Client: Which surface does my nanobody cover? The target is an anti-sigma factor antagonist from an Acidobacteriota bacterium.

Target sequence: MMQLEIGEKADVRIVRVKEAKLTYPNLSAFFAEVRQLVEGGTRKLLIDLSAVTYIDSASIGCLMDIYRLMQDRGGAVKLAGVQPRVETMISMTGVHKLIDLHREEGTALEAFGPAGGGKKKGKADA

Starting nanobody: QVQLVESGGGLVQAEGSLRLSCLVSGDIFLFFSMGWYRQAPGKQREFVARIYSFDPPKYADSVRGRFTISKDNSKKTLYLQMGSLQPEDTAVYYCRLDFLGSYWGQGTQVTVSS

Consultant: It covers a mostly helical face, with hydrophobic patches beside charged side chains. All structures and binding effects here are computed estimates that experiments would have to confirm. Numbering runs sequentially along each chain, without an antibody scheme.

In CDR1, binder F31 rests on target S57 and I60, and binder F32 on target M64 and V95. In CDR2, binder F54 lies among target L27, S28, F31, G61 and C62, while the backbone of binder residues 53 to 55 hydrogen-bonds to target D65. In CDR3, binder F99 and L100 cover target T93, G94, K97 and L98.

Client: If the first trial makes S33->K in the binder, do we lose affinity?

Consultant: Yes, predicted affinity falls sharply. This CDR1 serine has no steady target contact, and the lysine variant has no reliable pose. A long, positive side chain may fit poorly near target R68.

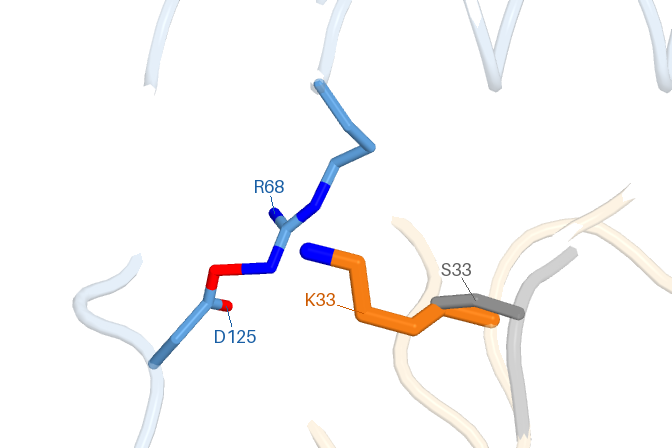
S33->K overlaid on the earlier pose near target R68 and D125, with the old side chain gray, the new one orange and target residues blue. These views use one predicted model apiece and draw its polar contacts as dashes; the description keeps to bonds found in a majority of the models.

Client: Would Y52->F with F54->I be a stronger or a weaker candidate?

Consultant: Weaker, the prediction suggests. In CDR2, Y52 only grazes target D65, whereas F54 fills a largely hydrophobic site. The variant cannot be placed confidently. Isoleucine may cover that site less well than a ring, but the lost hydroxyl at 52 could also matter.

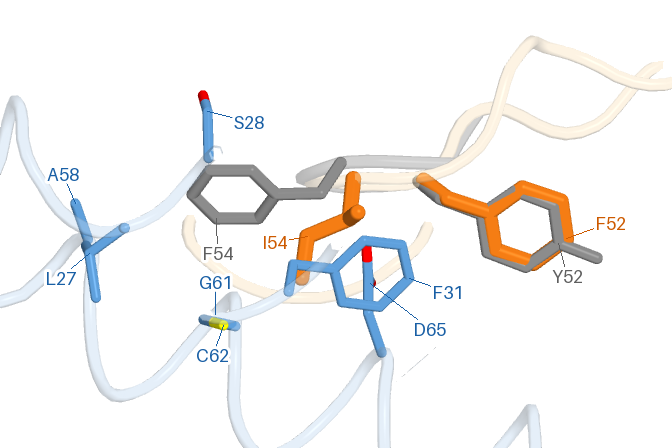
Y52->F and F54->I overlaid on the earlier pose near target L27, F31, C62 and D65.

Client: Tell me plainly whether Y52->H helps or harms binding.

Consultant: It harms predicted binding badly, leaving no dependable pose. The tyrosine's faint contact with target D65 does not explain so large an effect; perhaps it helps support CDR2.

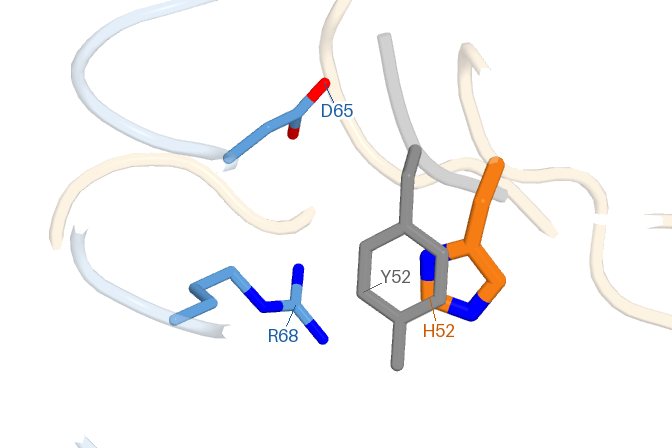
Y52->H near target D65 and R68.

Client: After L30->Y and F31->Q, how well does the binder bind?

Consultant: Less well than before, by prediction. Binder L30 has no lasting contact, while binder F31 lies against target S57 and I60. The variant's placement is uncertain. Polar glutamine may suit that patch poorly, though the substitutions cannot be judged separately.

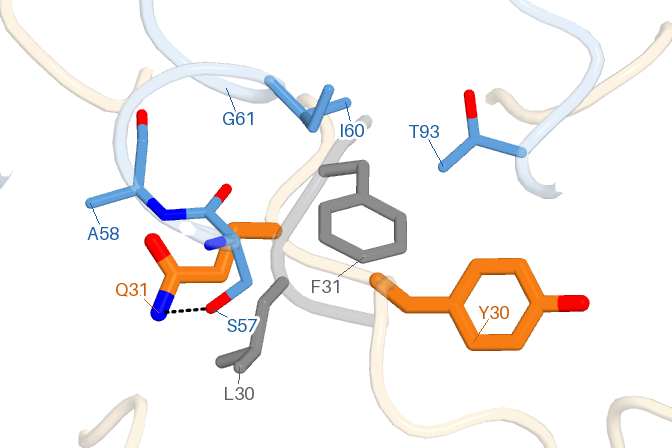
L30->Y and F31->Q near target S57, I60 and T93.

Client: What's the binding verdict on F31->V with D98->H?

Consultant: Favorable: stronger predicted binding. Valine keeps the contacts with target S57 and I60 and adds T93, which binder F99 gives up. In CDR3, position 98 trades a light touch on target R68 for one on D125. Binder L30 now reaches target S57, and binder R50 hydrogen-bonds to the backbone of target D125 and A126.

A compact side chain may seat CDR1 better, but neither substitution can take sole credit. Both carry forward in the best design so far.

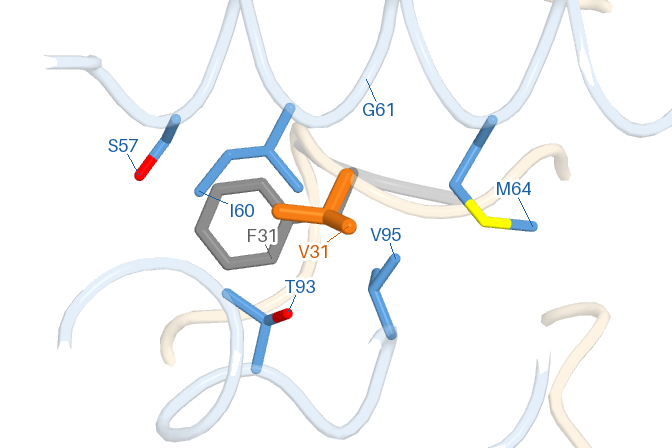
F31->V near target S57, I60 and T93.

Client: If we make D55->L, do we lose affinity?

Consultant: No, we are predicted to gain it. This CDR2 aspartate packs against target F31 and R68 and forms salt bridges with R35 and R68. Leucine gives up those bridges but lies against target F31, D65, R68 and L69, keeping the backbone hydrogen bond to D65.

Binder R50 loses its bonds to the target's tail and sits near the like charge of target R68. I infer that better hydrophobic packing, and perhaps removing an acid beside target D65, outweighs those costs. L55 joins the best design so far.

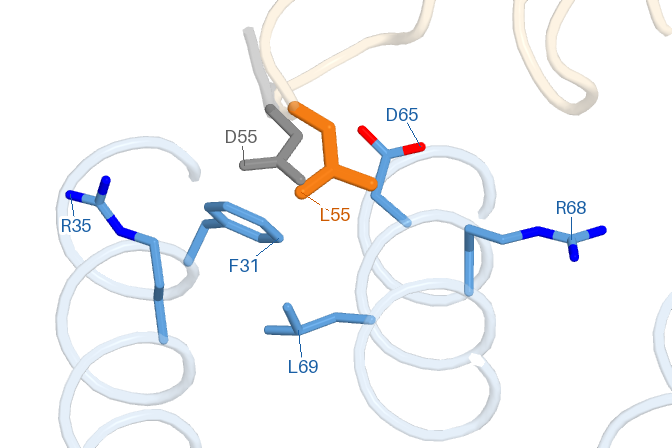
D55->L among target F31, R35, D65, R68 and L69.

Client: Would L55->A with H98->D make a stronger or a weaker candidate?

Consultant: Much weaker, the model suggests, with no trustworthy pose. Alanine is probably too short to reproduce leucine's packing against target F31 and L69. Restoring aspartate at 98 also puts an acid where histidine brushes the acidic target D125. Either could contribute.

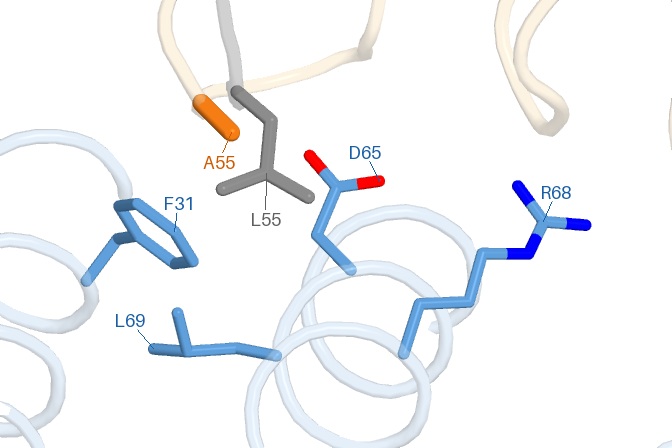
L55->A near target F31, D65, R68 and L69.

Client: Does S33->K help or harm on the present background?

Consultant: It harms predicted binding severely. Where serine has no regular contact, lysine presses against target R68, positive against positive. Binder F32 also loses target M64 and V95. Repulsion and crowding may be pushing CDR1 off its hydrophobic patch.

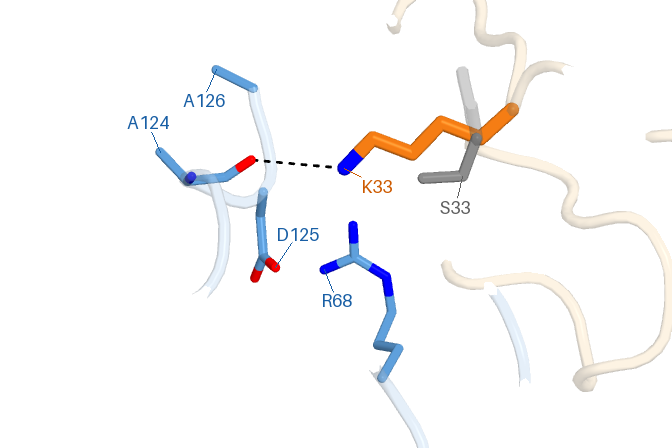
S33->K near target R68, D125 and A126.

Client: After H98->L, how well does it bind?

Consultant: Far less well, in the prediction. Histidine skims target D125, while leucine skims R68. Further away, binder L30 loses target S57 and binder V31 loses target I60. Such faint contacts at 98 explain little directly, so this position may influence how the loops sit together.

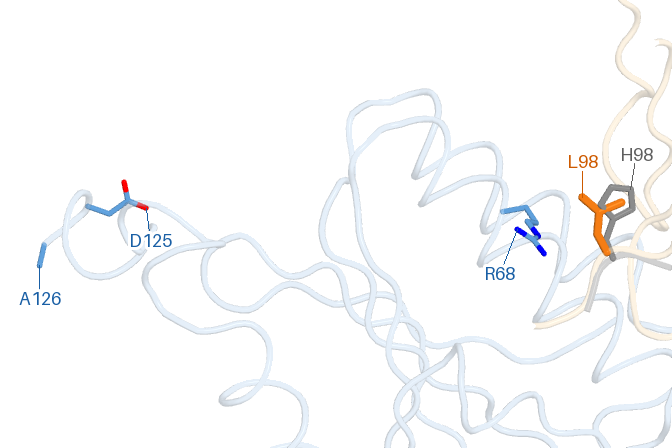
H98->L near target R68, D125 and A126.

Client: What's the verdict on L30->N with V31->Q?

Consultant: Unfavorable: much weaker predicted binding. Asparagine leaves target S57 and hardly reaches G61. Glutamine keeps target S57 but loses I60 and T93, and binder F99 comes off target G94. Amides generally pay a price for shedding water, so making both CDR1 positions polar plausibly weakens this patch.

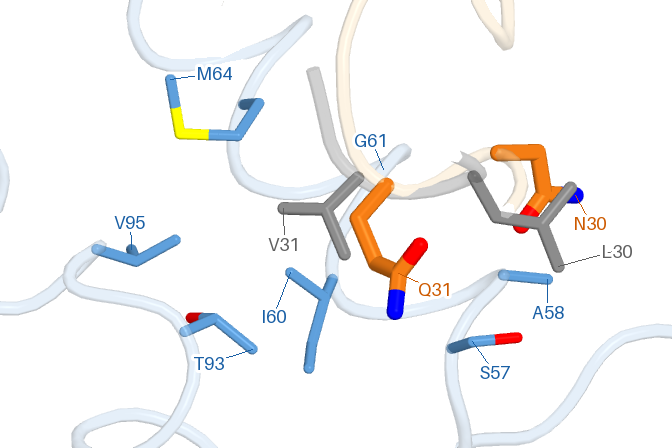
L30->N and V31->Q near target S57, I60, G61 and T93.

Client: If we make S53->V and F54->Y, do we lose affinity?

Consultant: Yes, computed affinity drops steeply. Both original residues bond to target D65 through their backbone, and F54 packs against target L27, S28, F31 and C62. No convincing pose emerges for the variant. Branched valine could strain the turn, or tyrosine's hydroxyl could be unwelcome in the hydrophobic site.

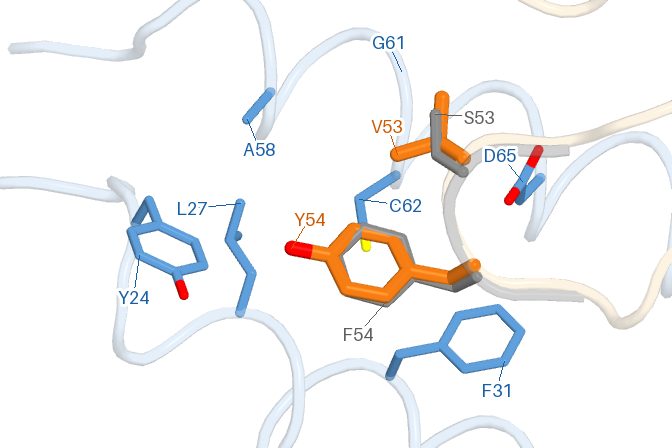
S53->V and F54->Y near target L27, F31, G61, C62 and D65.

Client: Would F54->R with F99->H be stronger or weaker?

Consultant: Far weaker, as modelled. Arginine keeps target L27, F31 and C62 and the backbone bond to D65, and it trades packing on S28 for D65. Histidine at 99 exchanges packing on target G94 for a hydrogen bond to the T93 backbone. Binder H98 gains target A126, but binder L55 loses its bond to target D65.

Placing a charge among hydrophobic residues may be costly despite the retained contacts, though the CDR3 substitution could share the blame.

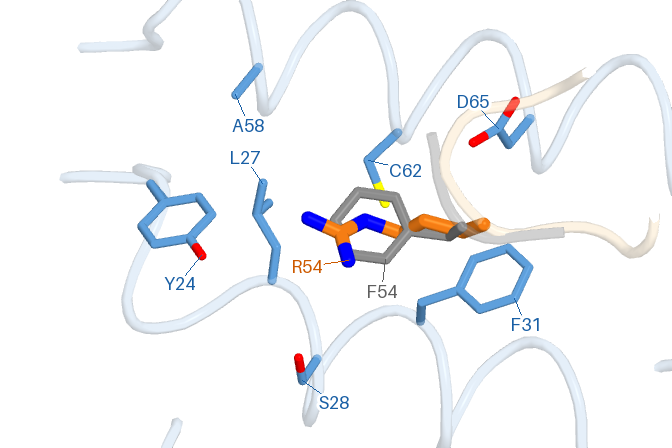
F54->R near target L27, F31, C62 and D65.

Client: Tell me plainly whether F54->Y with L55->Y helps or harms.

Consultant: It harms predicted binding greatly. Y54 keeps most of phenylalanine's contacts, swapping target S28 for D65. Y55 retains target L69 and its backbone bond, and gains packing and a hydrogen bond at D72, but stops packing on F31, D65 and R68. Binder F99 and L100 lose target G94 and L98, respectively. The bulkier pair may tilt the binder, at a cost the new bond cannot repay.

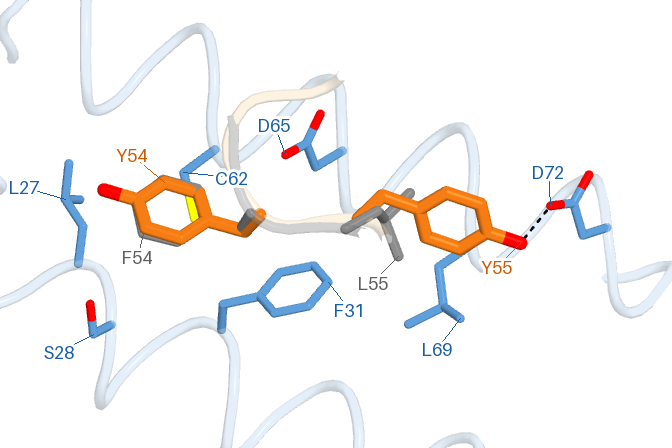
F54->Y and L55->Y near target L27, F31, D65, L69 and D72.

Client: How well does it bind after H98->P?

Consultant: We would expect much poorer binding. Proline loses histidine's slight contact with target D125. Binder Y52 settles against target D65, but binder V31 loses target I60 and binder L100 loses target L98. As with leucine here, contacts disappear elsewhere, suggesting that histidine helps position the loops. Proline's rigid backbone may add strain.

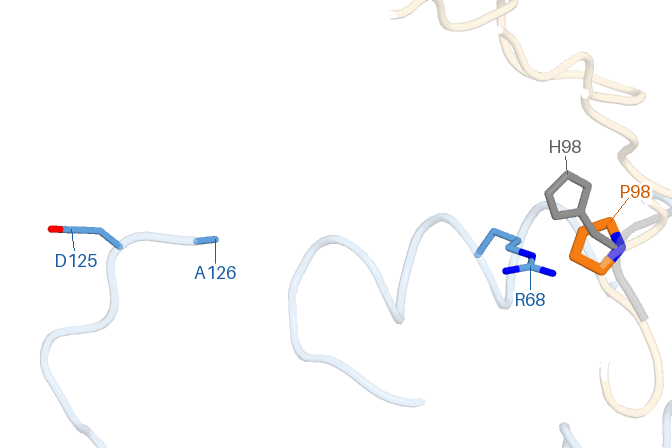
H98->P near target R68, D125 and A126.

Client: What's the binding verdict on I28->L?

Consultant: Favorable: binding is predicted to strengthen. Isoleucine at this CDR1 position has no consistent target contact, whereas leucine packs against target T93. They are the same size, so moving the branch point probably lets the side chain reach the threonine. L28 carries forward in the best design so far.

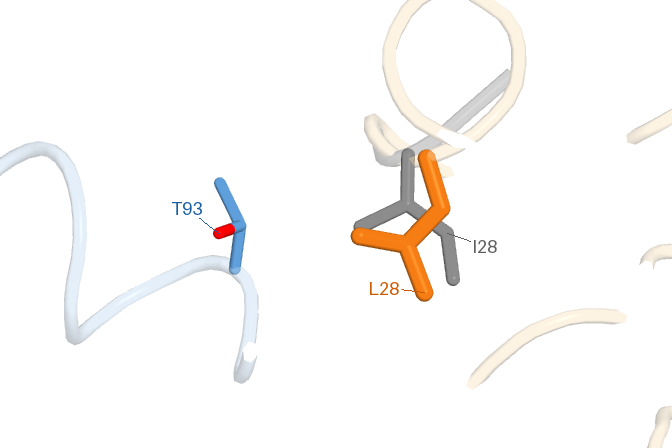
I28->L beside target T93.

Client: If we make S33->K and S53->N, do we lose affinity?

Consultant: Yes, the predicted loss is large. Position 33 again goes from no steady contact to a positive charge near target R68. Asparagine preserves serine's backbone bond to target D65, but a salt bridge between binder K58 and target D72 disappears. Lysine alone is damaging on earlier backgrounds, so this says little about asparagine.

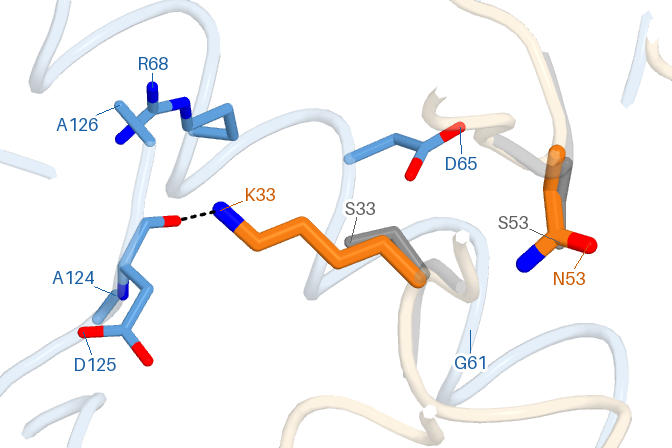
S33->K and S53->N near target G61, D65 and R68.

Client: Would the V31->L variant be a stronger or a weaker candidate?

Consultant: Considerably weaker, the prediction indicates. In the best design so far, valine touches target S57 and T93. Leucine keeps those and adds I60, and binder F99 regains target T93, yet binder L28 loses it. The longer side chain may displace its neighbor, so extra contacts need not mean a better fit.

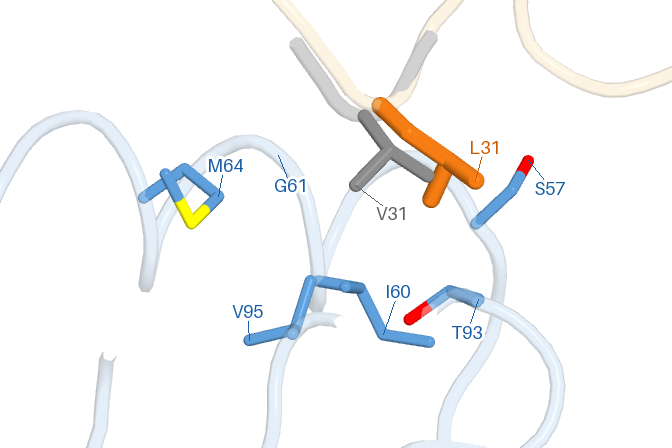
V31->L near target S57, I60 and T93.

Client: Does V31->L together with S53->N help or harm?

Consultant: It harms computed binding heavily. Leucine again adds target I60 to S57 and T93, and asparagine keeps the backbone bond to target D65. Binder L28 loses target T93, and binder L30 loses target S57. This resembles leucine alone, with no sign that asparagine rescues it.

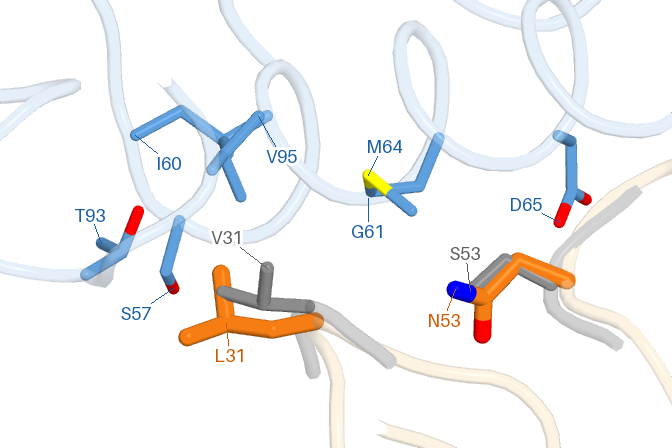
V31->L and S53->N near target S57, I60, D65 and T93.

Client: Which design comes out best overall?

Consultant: The one carrying I28->L, F31->V, D55->L and D98->H. Its predicted binding is far better than the starting nanobody's, and its interface is modelled with confidence.

Final sequence: QVQLVESGGGLVQAEGSLRLSCLVSGDLFLVFSMGWYRQAPGKQREFVARIYSFLPPKYADSVRGRFTISKDNSKKTLYLQMGSLQPEDTAVYYCRLHFLGSYWGQGTQVTVSS

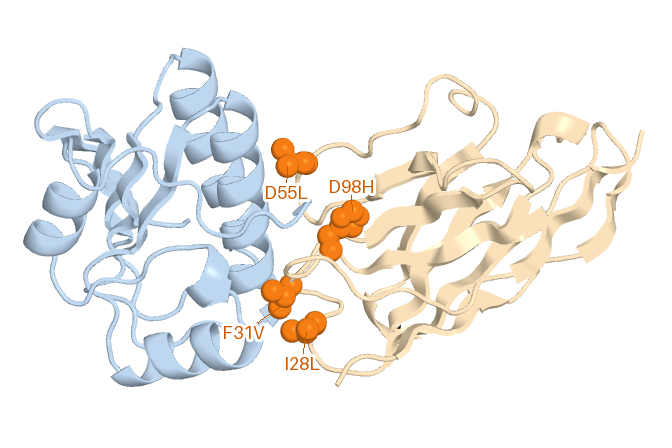
The whole final complex, with the target pale blue, the binder pale orange and side chains that differ from the start as orange spheres.

Client: So what does this target want from a binder?

Consultant: The predictions favor well-fitted hydrophobic side chains around a polar anchor. In CDR1, that means leucines at 28 and 30 and a compact valine at 31 against target S57 and T93, with binder F32 on target M64 and V95. In CDR2, they favor phenylalanine at 54 against target L27, F31 and C62, and leucine at 55 reaching target L69. The backbone of binder residues 53 to 55 anchors on target D65, with binder Y52 alongside.

In CDR3, they favor histidine at 98, which in the final model hydrogen-bonds to the backbone of target D125, while binder L100 covers target K97 and L98. Binder R50 and R96 form salt bridges with target D125, and binder K58 with target D72, although those positions are not varied here.

The predictions argue against lysine at 33, leucine at 31, histidine at 52, and leucine or proline at 98. Less certainly, since the evidence comes from paired substitutions, they discourage amides at 30 and 31, replacing the phenylalanine at 54, and alanine or tyrosine at 55.